The target, an mRNA interferase from the Terrabacteria group: MIRRGDIHSVNLDPTRGSEANKRRPAVIVSNNEANATATRLGRGVITVVPVTSNIERIYPFQVLLAAVDTGLDRNSKAQAEQIRSIAVERVGARLGVVPNAIMLEIDEALRLHLGL

The starting antibody Fv: VH: EVQLQESGPSLVKPSQTLSLTCSVTGDSKTSDSWSWIRKFPGNKLEYMGYIFLGGITSYHPSLKSRISITRDTSKNQYYLQLNSVTTEDTATYYCARNRDYYWGQGTSVTVSS VL: DIVLTQSPATLSVTPGDSVSLSCRASQSVYLRLHWYQQKSHESPRLLIKYASTLLSGIPSRFSGSGSGTDFTLSINSVETEDFGMYFCQQRIYMISTFGGGTKLEIK

Predicted complex (target, then binder):
């Protein structure tokens, strides 16, 4: 039920400093084999890229997620610099999906930010 | 299977308001979003704007002062209103479902004295 | 505004010919470029989404390629039903733009 490229509501609390916080949309970026294992066991981690509707500035390591392309209720951006691992129980309902072509942009944003 | 039908006047006088209706029947979802696009004489296409879940709209900057897109979800209808029209607004107007890029049949509008 | 320039404006061919239609963007649109066909007296029909993804029901003689600023729609062995207008569209976010179109006509 949790697949790479899906957008889920996730609970990011508690957090510190400049970290994204609260319950918000996030793109699943961990591979589907790992996602399936964590889901089956009911424990383990899922890796996500948080999403924000604050699109005033889009940096090269961020990816615009238009509502019309994803099913989100507003235009948003994926923040590759906010990538994090979360416990699988923090992953809530599916809110939308990132088209495969746009997932390639998220892949490049992650490579850019992580120096890969 | 979804069906989209644009309707409204085919002739509008300059300075008047153009009002068009997009009627949706068949397989539509409450989360769908809808666009208005027009095709000018000479085959030039212009994306006018859209209405999204919760009534959120976005408009082409050149039209922002005179365009309004609204909806009536109980009737499955979406509306385009364009104020203060001129002959430059003569075009075929289409509504489209954003999810699958599916366009209606279009309705031809002439703005003329 | 992102300007899409399509070339040629008109392409006259005989059925069976293979053709390529060009769409060039004024700045990168990544893969967020879509191709439509519009026949006389019909509404536009989406052929290709995201540069190269062929929609279900579209003949395999159609294909798309490119990324960034340069995009191509190819038709391998044009059939009589393929004549009409072809438009590219970019949709990075809220407001999209279209190319000026290429008319594919019988020679």
């Amino acid at each position: 039920m949790i697949r790479r490229g899906d957008i889920h509501s996730v609970n990011l609390d508690p957090t510190r400093g400049s970290e994204a916080n609260k319950r918000r949309p996030a793109v699943i970026v961990s591979n589907n084999e790992a996602n399936a294992t964590a889901t089956r066991l009911g424990r383990g981690v899922i890796t996500v890229v948080p999403v924000t509707s604050n699109i005033e500035r889009i940096y090269p390591f961020q990816v615009l997620l238009a509502a019309v392309d994803t099913g989100l209720d507003r235009n948003s951006k994926a923040q590759a610099e906010q990538i994090r691992s979360i416990a699988v129980e923090r992953v809530g309902a599916r809110l939308g999906v990132v088209p495969n072509a746009i997932m390639l942009e998220i892949d490049e944003a992650l490579r850019l930010h992580l120096g890969l | 299977e979804v069906q989209l039908q644009e309707s409204g006047p085919s002739l509008v006088k300059p300075s008047q308001t153009l009002s068009l209706t997009c009627s949706v029947t068949g397989d539509s979802k409450t989360s769908d979003s809808w666009s208005w696009i027009r095709k000018f004489p000479g085959n030039k296409l212009e994306y006018m704007g859209y209405i999204f879940l919760g009534g959120i709209t976005s408009y082409h900057p050149s039209l922002k002062s005179r365009i309004s897109i609204t909806r009536d979800t109980s009737k499955n209808q979406y509306y385009l209103q364009l104020n203060s029209v001129t002959t430059e607004d003569t075009a075929t107007y289409y509504c489209a479902r954003n999810r699958d890029y599916y366009w209606g049949q279009g309705t031809s509008v002439t703005v003329s004295s | 505004d992102i300007v899409l320039t399509q070339s040629p404006a008109t392409l006259s061919v005989t059925p069976g010919d293979s053709v390529s239609l060009s769409c060039r963007a004024s700045q990168s649109v990544y893969l967020r470029l879509h191709w439509y066909q519009q026949k006389s007296h019909e509404s536009p029909r989406l052929l290709i989404k995201y540069a190269s993804t062929l929609l279900s029901g579209i003949p395999s003689r159609f294909s798309g390629s490119g990324s960034g600023t340069d995009f191509t729609l190819s038709i391998n062995s044009v059939e009589t039903e393929d004549f009409g207008m072809y438009f590219c569209q970019q949709r990075i976010y809220m407001i999209s733009t279209f190319g000026g179109g290429t008319k594919l006509e019988i020679k």

Numbering is sequential along each chain, with antibody residues marked heavy or light. Every structure and every effect on binding described here was computed rather than measured.

At the start, heavy Tyr50, heavy Asn98 and light Arg91 gathered around target Val68, while light Arg91 and light Tyr50 made polar contacts with target Asp69 in the same helix. CDR-H2 and light Met94 met the adjoining loop at target Asp73 and Asn75. CDR-L1 and CDR-L2 lay against a second target helix, carrying Ala101, Ile102 and Glu105. This design was the first baseline, and each mutant was built from the best design so far.

## Mutant 1: CDR-H1 and CDR-L3

As a result of heavy Ser33→Thr, light Ile92→Leu and light Ser96→Val, predicted affinity fell sharply. Heavy Ser33 had grazed target Val68, light Ile92 had grazed target Leu64, and light Ser96 had no consistent partner. The mutant could not be placed reliably, and such slight contacts did not explain why. The swaps were dropped.

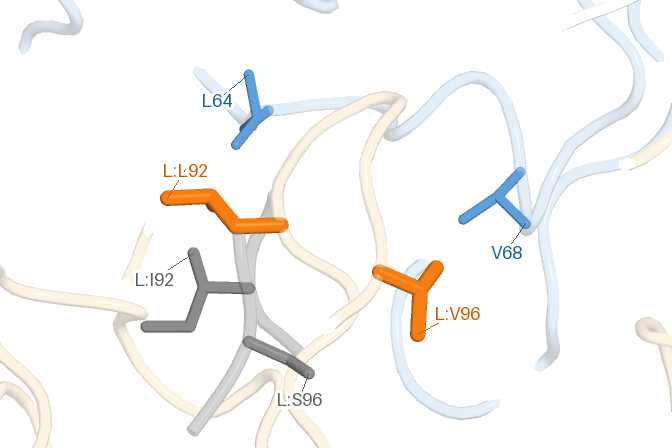
Light Ile92→Leu and Ser96→Val with target Leu64 and Val68, showing old side chains in gray, new ones in orange and target residues in blue. Only one of the repeated predictions is pictured each time, with dashes for its possible hydrogen bonds; the text goes by what most predictions agree on, which may be fewer bonds.

## Mutant 2: CDR-H2 and CDR-L3

With heavy Phe52→Glu, heavy Ile56→Arg and light Ile92→Asn, modelled recognition about equalled the baseline's. Heavy Phe52 had rested on target Ala67 and Asp73; the glutamate instead lay against target Arg74 and hydrogen-bonded to the backbone of target Asn75. The other two positions stayed marginal. New polar contacts may have offset the lost aromatic packing, but the baseline stood.

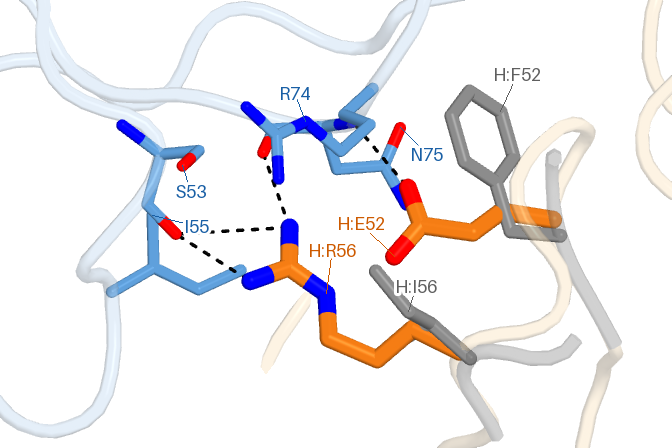
Heavy Phe52→Glu and Ile56→Arg near target Ser53, Arg74 and Asn75, with the old antibody laid onto the new pose.

## Mutant 3: CDR-H2, CDR-H3 and CDR-L1

The mutant carrying heavy Phe52→Asn, heavy Asn98→Leu and light Tyr30→Asn was expected to bind far less tightly than the baseline. The original residues had covered target Ala67 and Asp73, Val68, and Glu105, respectively. No dependable binding mode emerged, and with three parts of the interface altered, I could not blame any one swap. None was kept.

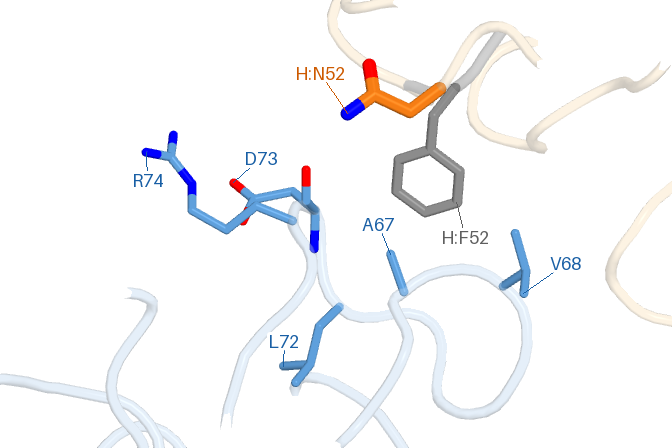
Heavy Phe52→Asn overlaid on the baseline pose, near target Ala67, Val68 and Asp73.

## Mutant 4: light 30

After light Tyr30→Ser alone, the antibody was predicted to hold the target much more loosely. The tyrosine had lain against target Glu105, and without it the pose became uncertain. In this background, a small serine apparently could not replace the ring's support, so tyrosine stayed.

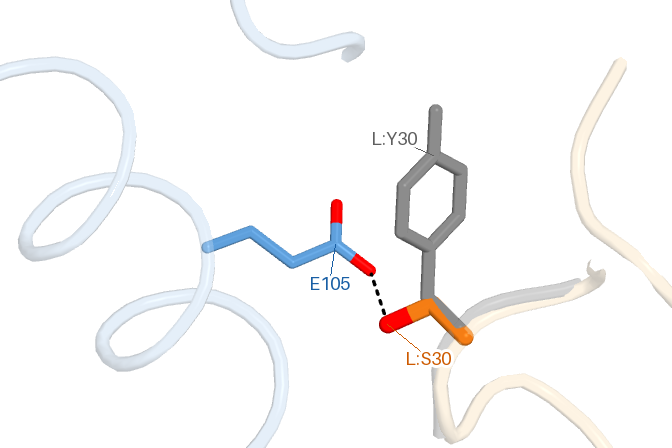
Light Tyr30→Ser beside target Glu105.

## Mutant 5: light 32 and 50

Light Arg32→Asp with light Tyr50→His caused a large drop in computed affinity. The arginine had formed a salt bridge with target Glu105, hydrogen-bonded to the backbone of target Leu64 and touched target Ile102. The tyrosine had spanned target Asp69, Pro99, Ala101 and Ile102. An aspartate would plausibly repel target Glu105, although the smaller histidine could also have contributed. The mutant found no convincing pose and was discarded.

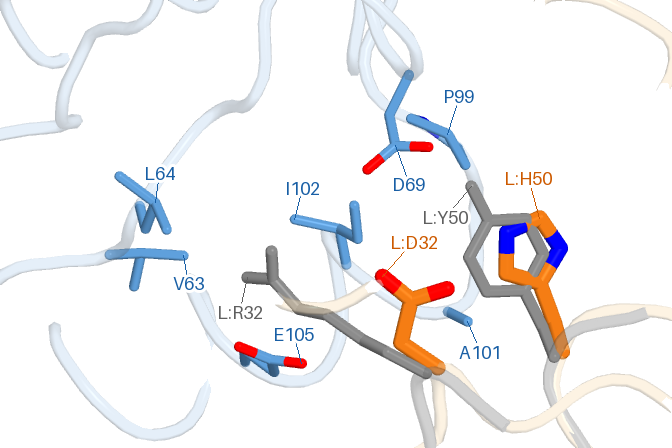
Light Arg32→Asp and Tyr50→His overlaid on the baseline pose, with target Leu64, Asp69, Ile102 and Glu105.

## Mutant 6: heavy 33 and 98

In the heavy Ser33→Leu, heavy Asn98→Gly mutant, predicted recognition was far poorer than in the baseline. Both positions had bordered target Val68, the asparagine more firmly. Adding bulk at one while removing the side chain at the other may have spoiled the fit around that valine, but the model was too uncertain to tell. Neither swap went forward.

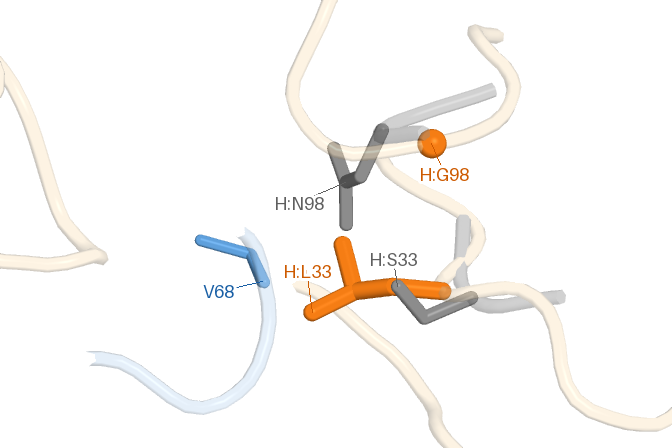
Heavy Ser33→Leu and Asn98→Gly around target Val68, overlaid on the baseline pose.

## Mutant 7: light 30

The light Tyr30→Asn mutant was expected to bind about as well as the baseline. Asparagine kept the contact with target Glu105 and added a hydrogen bond to it, while light Arg91 lost its packing against target Val68. An amide donor suits a carboxylate, and gain and loss may have cancelled. This swap alone therefore did not account for mutant 3. The baseline was unchanged.

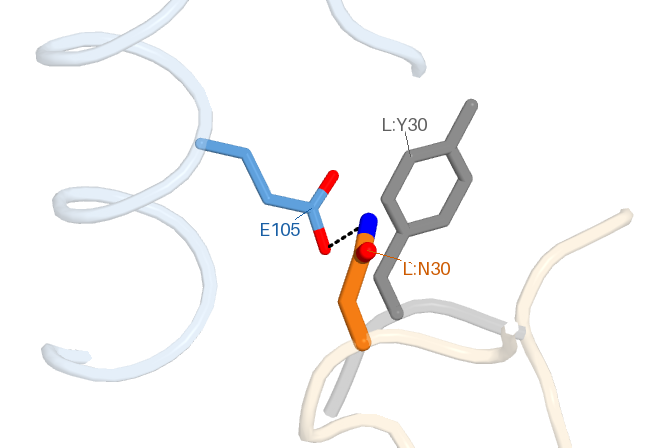
Light Tyr30→Asn beside target Glu105.

## Mutant 8: heavy 98

After heavy Asn98→Asp, the modelled grip on the target was much looser, and no trustworthy pose remained. Aspartate is nearly the shape of asparagine, so I suspected the charge, which would be costly to bury against hydrophobic target Val68, with acidic target Asp69 next door. Asparagine was retained.

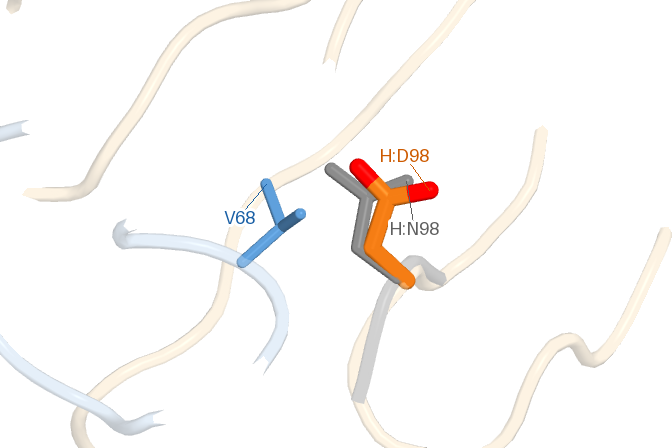
Heavy Asn98→Asp against target Val68, overlaid on the baseline pose.

## Mutant 9: light 30 and 31

As a result of light Tyr30→Phe and light Leu31→Gln, predicted affinity decreased steeply. The first swap removed a hydroxyl near target Glu105, and the second put a polar amide where leucine had met the methyl group of target Ala101. Either could have left the complex so poorly defined. Both were set aside.

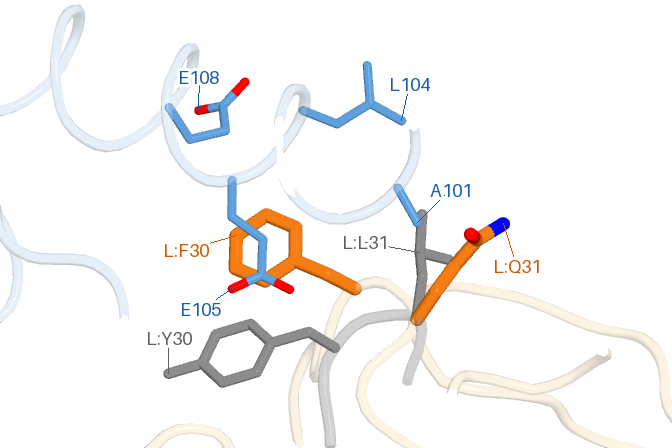
Light Tyr30→Phe and Leu31→Gln with target Ala101, Leu104, Glu105 and Glu108.

## Mutant 10: CDR-H2, CDR-L1 and CDR-L3

With heavy Phe52→Ile, light Arg32→Ser and light Ile92→Thr, computed recognition was much poorer. Serine lacks the reach and charge with which arginine had linked target Leu64 and Glu105, making it my main suspect. However, the ring against target Ala67 and Asp73 was also gone, and there was no reliable structure to inspect. The baseline stood.

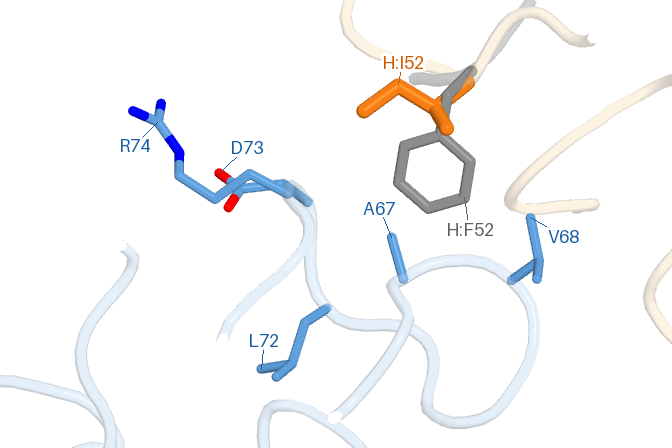
Heavy Phe52→Ile overlaid on the baseline pose, near target Ala67, Val68 and Asp73.

## Mutant 11: CDR-H2, CDR-L1 and CDR-L2

The mutant combining heavy Tyr50→Lys, light Arg32→Ser and light Tyr50→Phe was expected to bind far more weakly. It put a charge where a ring had covered target Val68, removed the arginine paired with target Glu105, and deleted the hydroxyl available to target Asp69. Any of these might explain its failure to settle on the target, and it was dropped.

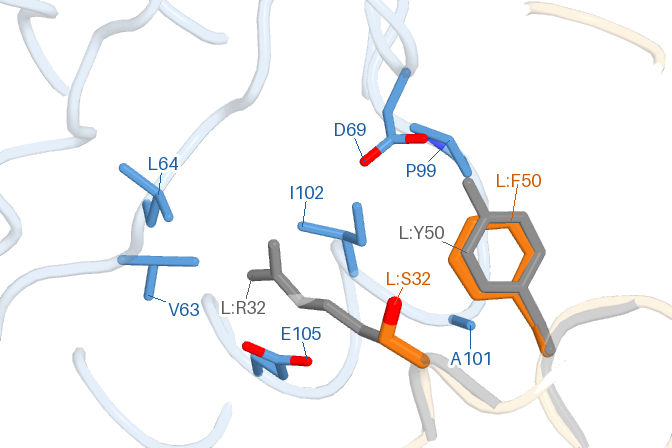
Light Tyr50→Phe and Arg32→Ser overlaid on the baseline pose, with target Leu64, Asp69, Ile102 and Glu105.

## Mutant 12: heavy 50 and light 92

After heavy Tyr50→Ile and light Ile92→Leu, the predicted hold was far looser and the placement doubtful. Isoleucine could not reproduce the tyrosine's combination of packing against target Val68 and hydrogen bonding to target Asn75. Still, light Ile92→Leu had also appeared in mutant 1, so I could not clear it. Neither was kept.

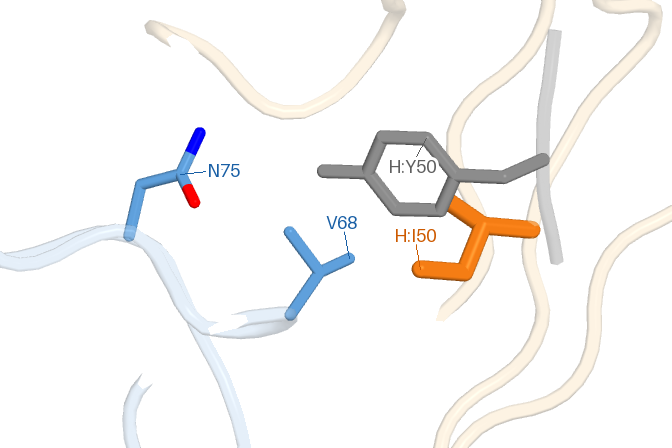
Heavy Tyr50→Ile with target Val68 and Asn75.

## Mutant 13: light 92 and 94

As a result of light Ile92→Lys and light Met94→Phe, predicted affinity increased. Methionine had reached only target Asn75, whereas phenylalanine also covered target Ile55, Leu64 and Ala66, a hydrophobic patch well suited to a ring. The lysine merely brushed target Leu64, as isoleucine had, so the ring seemed the likelier cause, though it was not tested alone.

Meanwhile, light Tyr50 lost its hydrogen bond to target Asp69 and its contact with target Ile102, and light Arg91 came off target Val68. Even so, this mutant became the baseline.

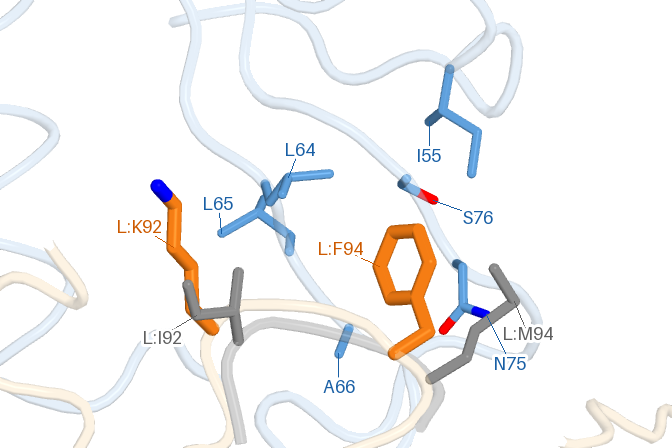
Light Met94→Phe and Ile92→Lys with target Ile55, Leu64, Ala66 and Asn75.

## Mutant 14: light 30

With light Tyr30→Ser on the new baseline, modelled recognition improved. Serine stayed against target Glu105 and hydrogen-bonded to it, and light Lys92 gained a salt bridge to the same glutamate, although light Phe94 slipped off target Leu64.

The identical swap had been very damaging in mutant 4, when light 92 was isoleucine. My reading was that removing the ring opened a path to the carboxylate, which paid off once a lysine was there to use it. The serine was carried forward.

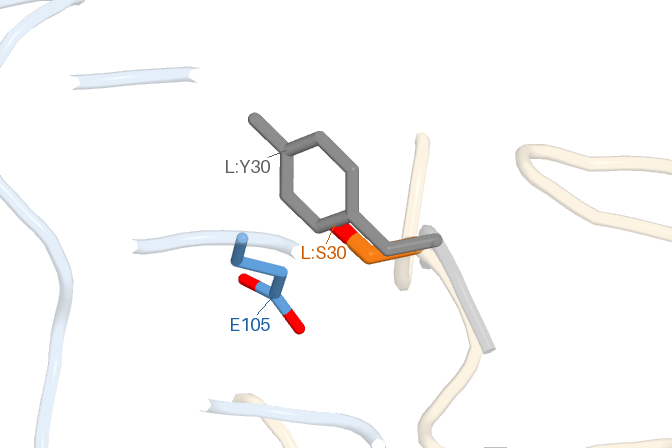
Light Tyr30→Ser next to target Glu105.

## Mutant 15: CDR-H2 and CDR-L3

The mutant with heavy Leu53→Lys, heavy Ser58→Leu and light Ser96→Ala was expected to bind more tightly than the baseline. Heavy Leu53, originally against target Asp73, by now had no stable partner; the longer lysine hydrogen-bonded to the backbone of target Gly71. Heavy 58 still only skimmed target Asn75, and light 96 still made no lasting contact. The new bond offered a plausible explanation, but the swaps were not separated. All three were kept.

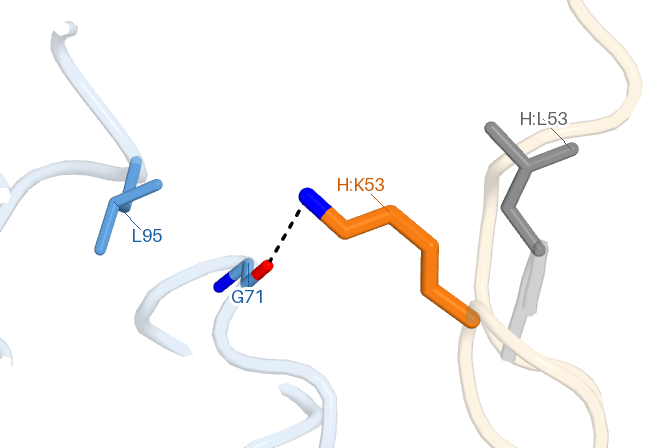
Heavy Leu53→Lys with target Gly71 and Leu95.

## What the predictions favored

Mutant 15 was the best design overall, with predicted binding far better than at the start.

Its sequence: VH: EVQLQESGPSLVKPSQTLSLTCSVTGDSKTSDSWSWIRKFPGNKLEYMGYIFKGGITLYHPSLKSRISITRDTSKNQYYLQLNSVTTEDTATYYCARNRDYYWGQGTSVTVSS VL: DIVLTQSPATLSVTPGDSVSLSCRASQSVSLRLHWYQQKSHESPRLLIKYASTLLSGIPSRFSGSGSGTDFTLSINSVETEDFGMYFCQQRKYFIATFGGGTKLEIK

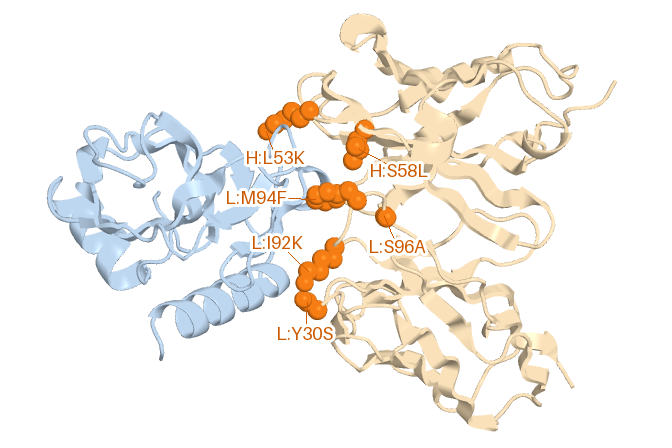
The whole final complex, with the target in pale blue, the antibody in pale orange and side chains that differ from the start as orange spheres.

The predictions favored positive charge against the target's acidic residues: light Arg91 at target Asp69, and light Arg32 and Lys92 at target Glu105. A small serine at light 30 was favored only after light Lys92 and Phe94 had arrived, and in the final model it touched target Glu105 without the hydrogen bond.

Around target Val68, they favored aromatic heavy Tyr50 and Phe52 with neutral heavy Asn98, though glutamate at heavy 52 was tolerated in one combination. Light Leu31 and Tyr50 supplied nonpolar cover for target Ala101. The best design also had an aromatic ring at light 94, over target Ile55, Ala66, Asn75 and once again Leu64, and a long hydrogen-bond donor at heavy 53, reaching the backbone of target Gly71.

The clearest thing to avoid was an acidic side chain at heavy 98. Every mutant that replaced light Arg32, light Leu31 or either chain's Tyr50 was also predicted to bind far worse, although those swaps always came with others.